The nanobody covered a patch of its target made of short strands, the end of a helix and neighboring loops, one of them rich in glycine. That target was a BadM/Rrf2 family transcriptional regulator from Spirochaetota, possibly a single domain of it. All structures and effects on binding were computed, and none was measured.

Target sequence: MDRIVAVSDTVNAGIHALALAEANGGSISAREAAERLQVSPSYLAKIMQKLAIKGLLTPTRGLGGGYALTKPAEQISCLEVLTLLEGDLPRRECLFAKAVCRTGTCALRTFCADTEKRLRTALETITVAAVARSF

Starting nanobody, numbered sequentially along the chain: EVQLVESGGGLVQAGGSLGLSCSASGLIFSDYIMGWYRQAPGKQREFVARIYIRGATNYADTVKGRFTISRDNAKNTVYLQMNSLKPEDTAVYYCSSKNGAEPTYWGQGTLVTVSS

This is the structural model for those sequences.
């Protein structure tokens, strides 16, 4: 769902899976996280595996397939999660992915630029620990 | 069978120090996040400190700067060094272990009493 905010379902699921792990004392199974987030277990497992490859989670032994945070969620920004999962936020001056206006005089240019800057600042400031406090 | 056994509790004067330890058996210790919680009479169990698998730590605001959690994976032991103790630190202290794949394990607790 990328209407105005450029946070994908994948990034959203990743942030919340890490937040659930923190709320659960630092660890959670992929099955339990998928149940709580009401998403497909196979979908979330791929995301959690990628977070583990990137060093935010480490897989743990056990029948249920657990993951543990490698560091406190207070040290993980939402922007870090986005960057690890999908790369940097696009710098947009236009609502289209490709520029369709012939000049740089798009009426929405300031809105797009301000929205991107506000989103980046918010994601950099909001920690996974802050999200975890909502659970 | 997993067992967590706390030790080191006792009576101490305000301003004093006390070291707690928790020995773990029946688990692969290095796979677990270890933690300390405490419960004062008539209150809910509250978080004190946590040490993550790679050694990062987190503390409750009420104990930051006074308490230090550490672990020794070779001895299957987690420690809580408590300095500058206050009467409000009086509680039963519980060791915990978590790995996300199994239920949380808890110790039986060790009583710490801080007299004023």
């Amino acid at each position: 769902m990328d209407r105005i905010v450029a946070v994908s379902d994948t990034v959203n699921a990743g942030i919340h899976a890490l937040a659930l792990a923190e709320a659960n004392g630092g660890s959670i199974s992929a099955r339990e996280a998928a149940e709580r987030l009401q998403v497909s277990p196979s979908y979330l497992a791929k995301i959690m595996q990628k977070l583990a490859i990137k060093g935010l989670l480490t897989p743990t032994r056990g029948l249920g397939g657990g993951y543990a945070l490698t560091k406190p969620a207070e040290q993980i920004s939402c922007l870090e999660v986005l960057t690890l999962l999908e790369g940097d936020l696009p710098r947009r001056e236009c609502l289209f992915a490709k520029a369709v206006c012939r000049t740089g005089t798009c009426a929405l240019r300031t809105f797009c630029a301000d929205t991107e800057k506000r989103l980046r600042t918010a994601l950099e400031t909001i920690t996974v620990a802050a999200v975890a406090r909502s659970f | 069978e997993v067992q967590l056994v706390e030790s080191g509790g006792g009576l101490v004067q305000a301003g004093g120090s006390l070291g707690l330890s928790c020995s773990a058996s029946g688990l692969i210790f290095s796979d677990y996040i270890m933690g300390w919680y405490r419960q004062a009479p008539g209150k809910q169990r509250e978080f004190v400190a946590r040490i993550y698998i790679r050694g990062a730590t987190n503390y409750a605001d009420t104990v930051k700067g006074r308490f230090t959690i550490s672990r020794d994976n070779a001895k299957n032991t987690v420690y809580l060094q408590m300095n500058s103790l206050k009467p409000e630190d009086t509680a039963v202290y519980y060791c915990s272990s978590k790995n996300g794949a199994e239920p949380t394990y808890w110790g039986q607790g060790t009583l710490v009493t801080v007299s004023s």

At the start, the binder's CDR1 lay against target R61. CDR2 reached target E22 and the stretch from L69 to P72, while CDR3 ran past target N24 to S29 and T60 to G65.

## Design 1: T57I/K98H

T57I/K98H was predicted to improve binding. In CDR2, I57 only grazed target P72, as the threonine had. In CDR3, K98 had rested on target N24 and G25 and hydrogen-bonded to the N24 backbone, whereas the shorter H98 kept only the G25 contact. Binder N99 gained a backbone hydrogen bond to target S27, and binder A56 lost its contact with P72. CDR3 may have settled better against the strand, although neither mutation could be credited separately. Both were carried forward in the current lead.

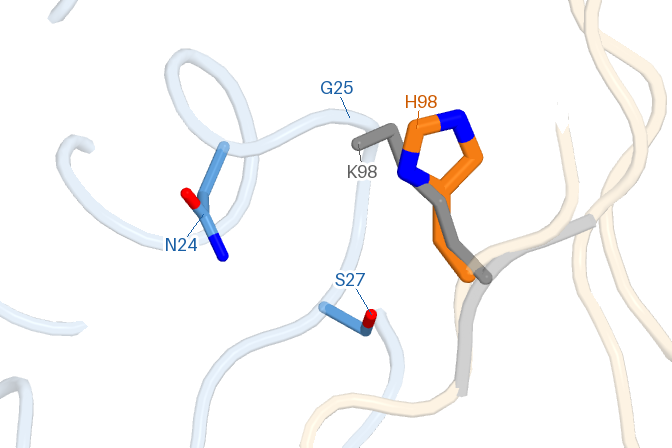
K98H near target N24, G25 and S27, with the old side chain in gray, the new one in orange and target residues in blue. The close-ups each come from a single predicted structure, whose polar contacts are dashed; the text goes by what most predictions agree on, which may be fewer bonds.

## Design 2: D31L/I57M

The calculation strongly disfavored D31L/I57M, and gave no reliable binding arrangement. D31 in CDR1 had lain against target R61 and formed a salt bridge with it, which leucine cannot do. Since I57 had hardly met the target, the lost charge was the likelier cause.

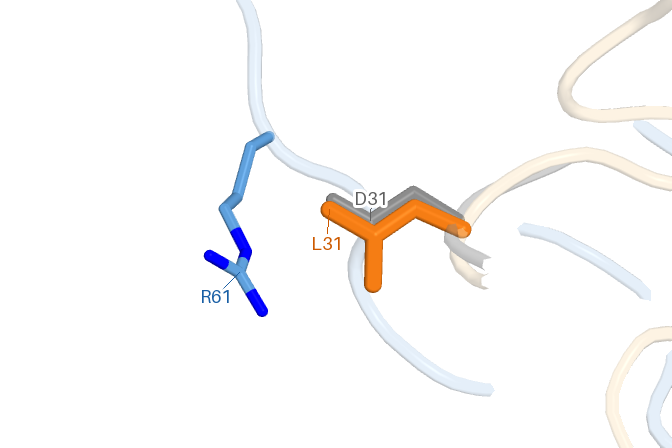
D31L beside target R61, with the variant laid onto the earlier design's pose.

## Design 3: Y52W/A101L

Y52W/A101L was predicted to bind much more weakly, with its position on the target left uncertain. Y52 in CDR2 had hydrogen-bonded to target E22 while lying on L69, K71 and P72; tryptophan is larger and lacks the hydroxyl. A101 in CDR3 had nestled against target G62 and G64, sharing a backbone hydrogen bond with G64. Leucine may have been too bulky for so close an approach, but either mutation could have been responsible.

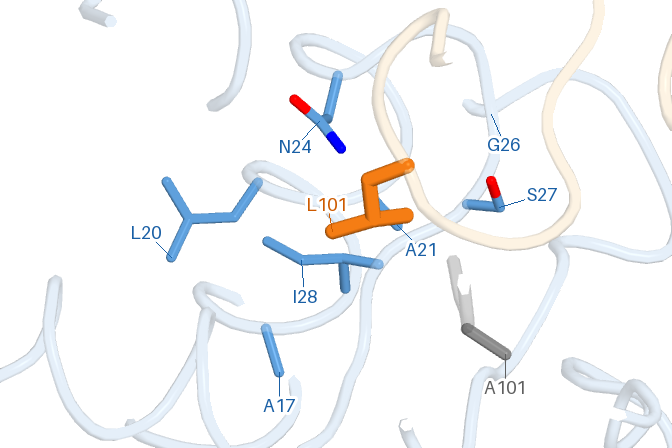
A101L, superimposed on the earlier pose, with target A17, L20, A21, N24 and G26 to I28.

## Design 4: R54Y

R54Y alone was predicted to be highly damaging. The CDR2 arginine had leaned on target T70, and with tyrosine no dependable complex emerged. A rigid ring may fit here less easily than a flexible, charged chain, though that modest contact did not explain so large an effect.

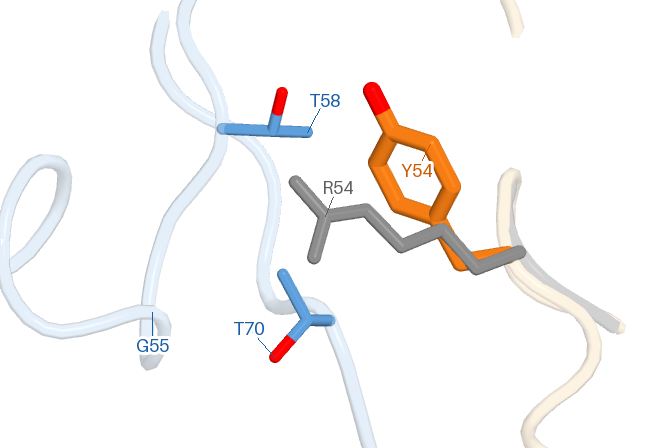
R54Y near target G55, T58 and T70, with the variant placed on the earlier pose.

## Design 5: D31S/G100N

D31S/G100N was predicted to impair binding severely, and the nanobody could not be placed with confidence. Serine removed the charge that had paired with target R61. G100 in CDR3 had used its backbone to hydrogen-bond with target S27 and S29, an arrangement that might leave no room for a side chain. The two effects could not be separated.

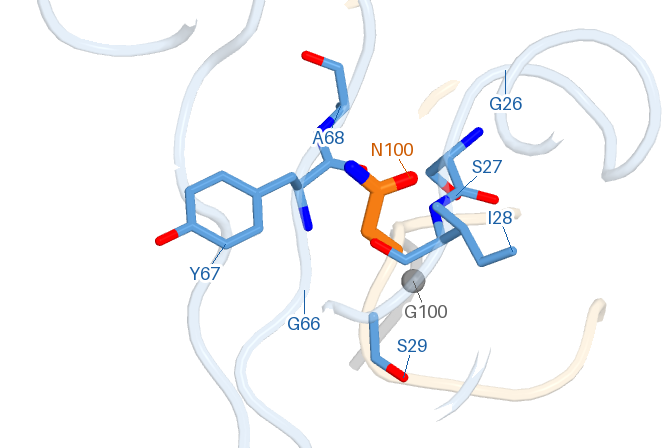
G100N overlaid on the earlier pose, among target G26 to S29 and G66 to A68.

## Design 6: N58D/N99V

N58D/N99V was heavily disfavored by the calculation, which found no convincing way to seat it. N58 in CDR2 had rested on target P72, and aspartate probably brought an unwelcome negative charge near target E22 and E74. N99 in CDR3 had lain on target T60, hydrogen-bonding through its backbone to S27 and T60 and through its side chain to the R61 backbone. Valine cannot supply that side-chain bond, so both mutations were plausible liabilities.

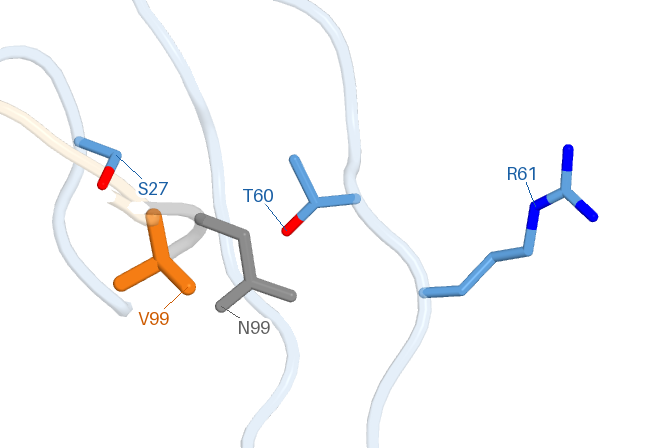
N99V with target S27, T60 and R61, shown on the earlier design's pose.

## Design 7: E102T

E102T was predicted to be advantageous. The CDR3 glutamate had only brushed target G62, and threonine made similarly faint contact with R61 and G62. Next door, binder A101 came to rest against target G65. The benefit was probably indirect, with a shorter, neutral residue letting CDR3 sit closer to the glycine-rich loop. T102 joined I57 and H98 in the current lead.

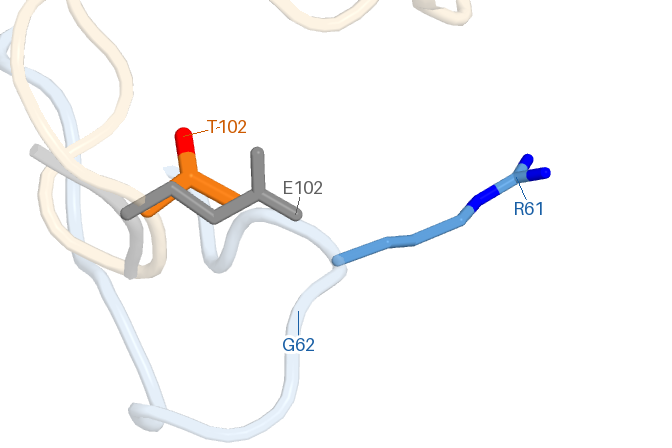
E102T beside target R61 and G62.

## Design 8: D31I/T102S

For D31I/T102S, much weaker binding was predicted, and the modelled complex was unreliable. Isoleucine could not replace the salt bridge from D31 to target R61, while serine merely removed a methyl group at the fringe of the interface. Suspicion again fell on position 31, though it had not been changed alone.

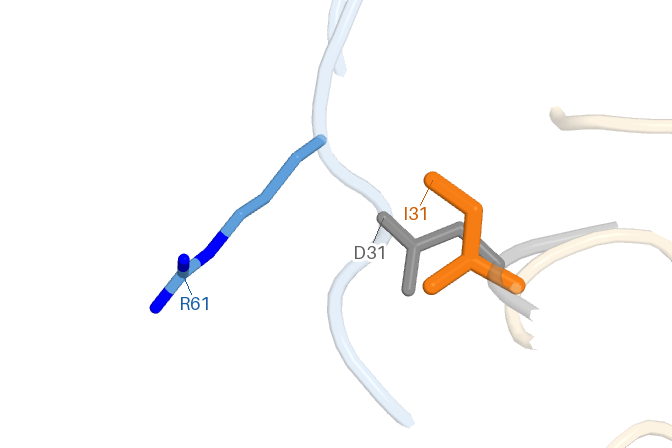
D31I next to target R61.

## Design 9: Y52M/N58Y

The calculation came out strongly against Y52M/N58Y and settled on no clear orientation. Methionine offered neither the hydroxyl that Y52 had directed at target E22 nor the flat ring that had covered L69 to P72. At position 58, tyrosine added bulk where asparagine had met target P72. Any contribution from that bulk could not be distinguished from the loss of Y52.

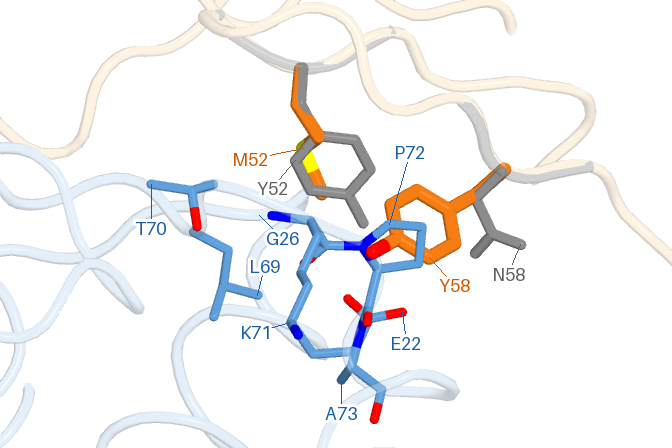
Y52M/N58Y laid onto the earlier pose, with target E22, G26 and L69 to A73.

## Design 10: R54Y

R54Y, now made in the lead carrying T102, was again predicted to impair binding greatly. Arginine had still been resting on target T70, and the tyrosine variant again lacked a trustworthy placement. The repeat suggested that R54 mattered more than its visible contact implied.

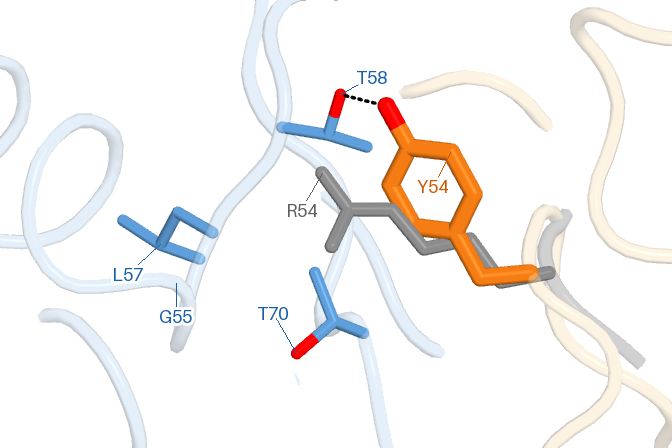
R54Y with target G55, L57, T58 and T70.

## Design 11: D31A

D31A by itself was predicted to be very damaging. A complex could still be modelled, but alanine had lost both the salt bridge and the close contact with target R61, and only skimmed T60. In CDR3, binder A101 also lost its backbone hydrogen bond to target G64 and its contact with G65. The aspartate may therefore have steadied the whole R61 loop against the nanobody, which would fit the earlier designs containing leucine, serine or isoleucine here.

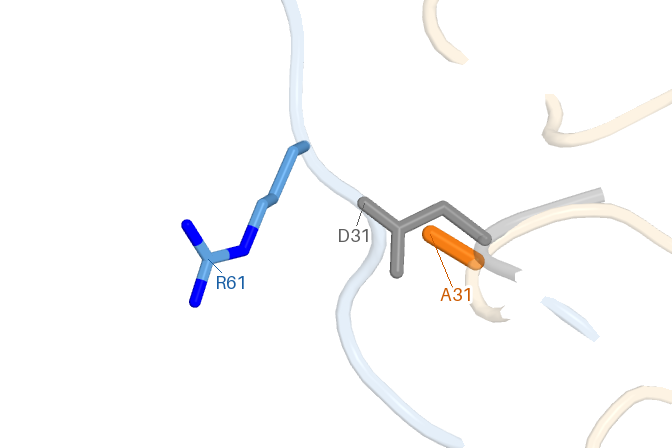
D31A near target R61.

## Design 12: G100S

G100S was sharply disfavored by the calculation, with no well-defined complex. Serine is small and retains the backbone groups that had bonded to target S27 and S29. The likely problem was thus a lack of space, or a backbone conformation that only glycine adopts easily. Either would also apply to the asparagine in design 5.

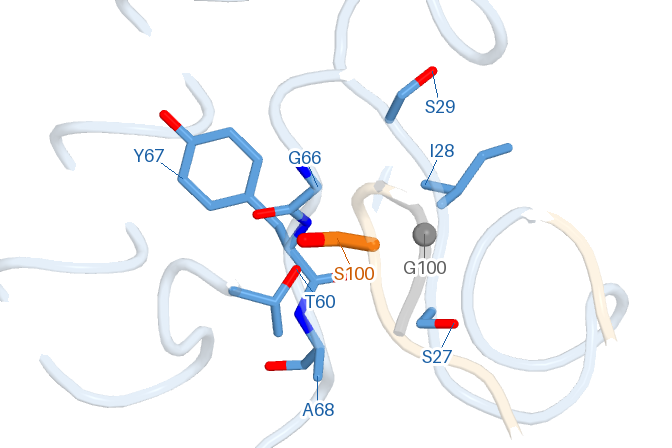
G100S superimposed on the earlier pose, with target S27 to S29, T60 and G66 to A68.

## Design 13: I57K/N58K

I57K/N58K was predicted to bind more tightly. K57 stayed at the margin of target P72, like isoleucine before it. K58 kept the asparagine's contact with P72, extended along target E74, and formed salt bridges with both E22 and E74. Binder D31 also came into contact with target T60. A long, positive side chain suits this acidic patch, so K58 was the probable source of the gain, although it was not tested alone. Both lysines entered the current lead.

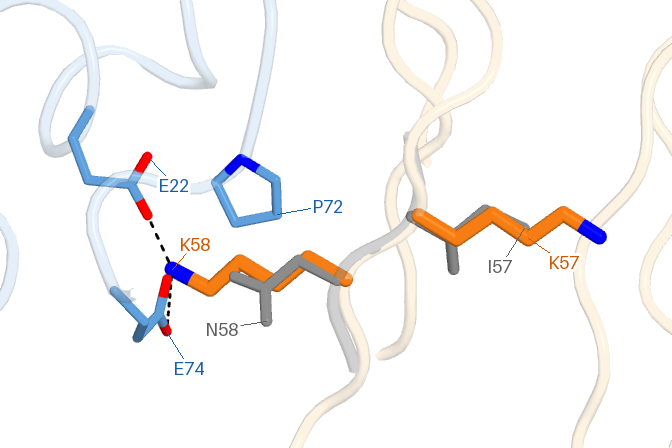
I57K/N58K with target E22, P72 and E74.

## Design 14: Y52F

Y52F was predicted to weaken binding drastically, leaving the nanobody's placement in doubt. Phenylalanine retained the ring that had lain over target L69 to P72 and lacked only the hydroxyl. This pointed to the hydrogen bond with target E22 as a key feature, consistent with the designs containing tryptophan or methionine here.

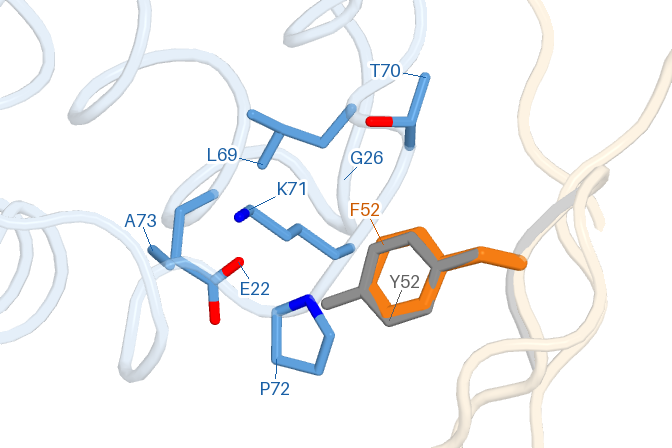
Y52F on the earlier design's pose, with target E22, G26 and L69 to A73.

## Design 15: Y52E/N99D

A large loss of binding was predicted for Y52E/N99D, and no credible arrangement was found. Glutamate removed the tyrosine ring and would be expected to repel target E22. At position 99, aspartate resembles asparagine in shape but lacks the amide that probably donated the hydrogen bond to the target's R61 backbone. The loss of Y52 could have sufficed, so the cost of N99D remained unknown.

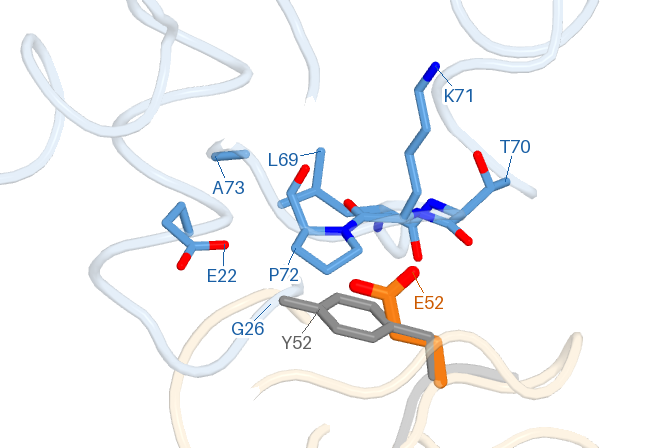
Y52E placed on the earlier pose, with target E22, G26 and L69 to A73.

## Design 16: Y52M/I53H

Y52M/I53H was predicted to be severely damaging, and its mode of binding was unresolved. Methionine again gave up the hydrogen bond to target E22. I53 in CDR2 had sat against target T58, where the more polar histidine might fit less well, but the accompanying loss of Y52 obscured its effect.

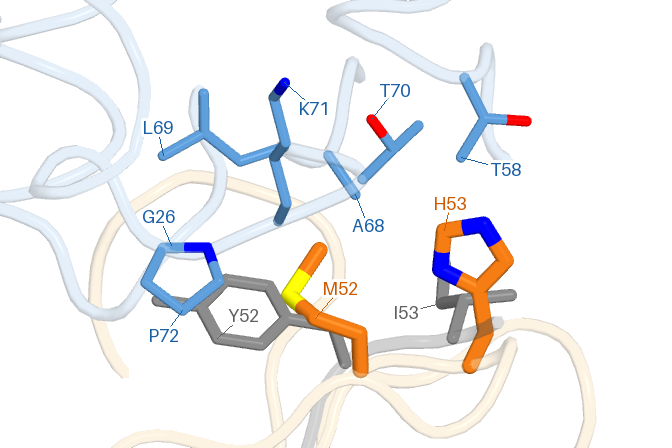
Y52M/I53H overlaid on the earlier pose, with target G26, T58 and A68 to P72.

## The best design

Design 13 was the best overall, carrying T57K/N58K/K98H/E102T relative to the start. The calculation favored it by a wide margin over the starting nanobody and placed it confidently on the target. In this final model, binder D31 lay against target T60 and R61 with a hydrogen bond to the R61 backbone, and the earlier salt bridge was not seen.

Final sequence: EVQLVESGGGLVQAGGSLGLSCSASGLIFSDYIMGWYRQAPGKQREFVARIYIRGAKKYADTVKGRFTISRDNAKNTVYLQMNSLKPEDTAVYYCSSHNGATPTYWGQGTLVTVSS

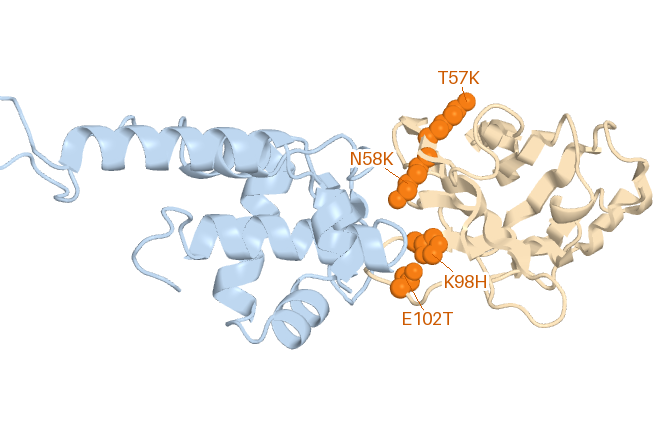
The whole final complex, with the target in pale blue, the binder in pale orange and side chains that differ from the start as orange spheres.

## What this target wanted from a binder

In CDR1, the predictions favored aspartate at position 31 beside target R61, with I28 against that same arginine and I33 on target G26 and A68. In CDR2, they favored tyrosine at 52, with its hydroxyl on target E22 and its ring over L69 to P72, and arginine at 54 by target T70. Positive side chains suited the acidic patch, with binder R50 on E22 and K58 reaching both E22 and E74. Position 57 was peripheral and accommodated threonine, isoleucine and lysine.

In CDR3, the predictions favored a compact loop that bonded largely through its backbone: N99 and G100 along target S27, S29 and T60, and A101 against the glycine-rich loop. Threonine was preferred to glutamate at 102, and histidine at 98 was part of a favored pair.

The clearest things to avoid, by these predictions, were removing the aspartate at 31, losing the hydroxyl at 52, placing tyrosine at 54 and adding a side chain at 100. Negative charge at 58, replacement of I53 or N99, and bulk at 101 also looked risky, but appeared only alongside other mutations.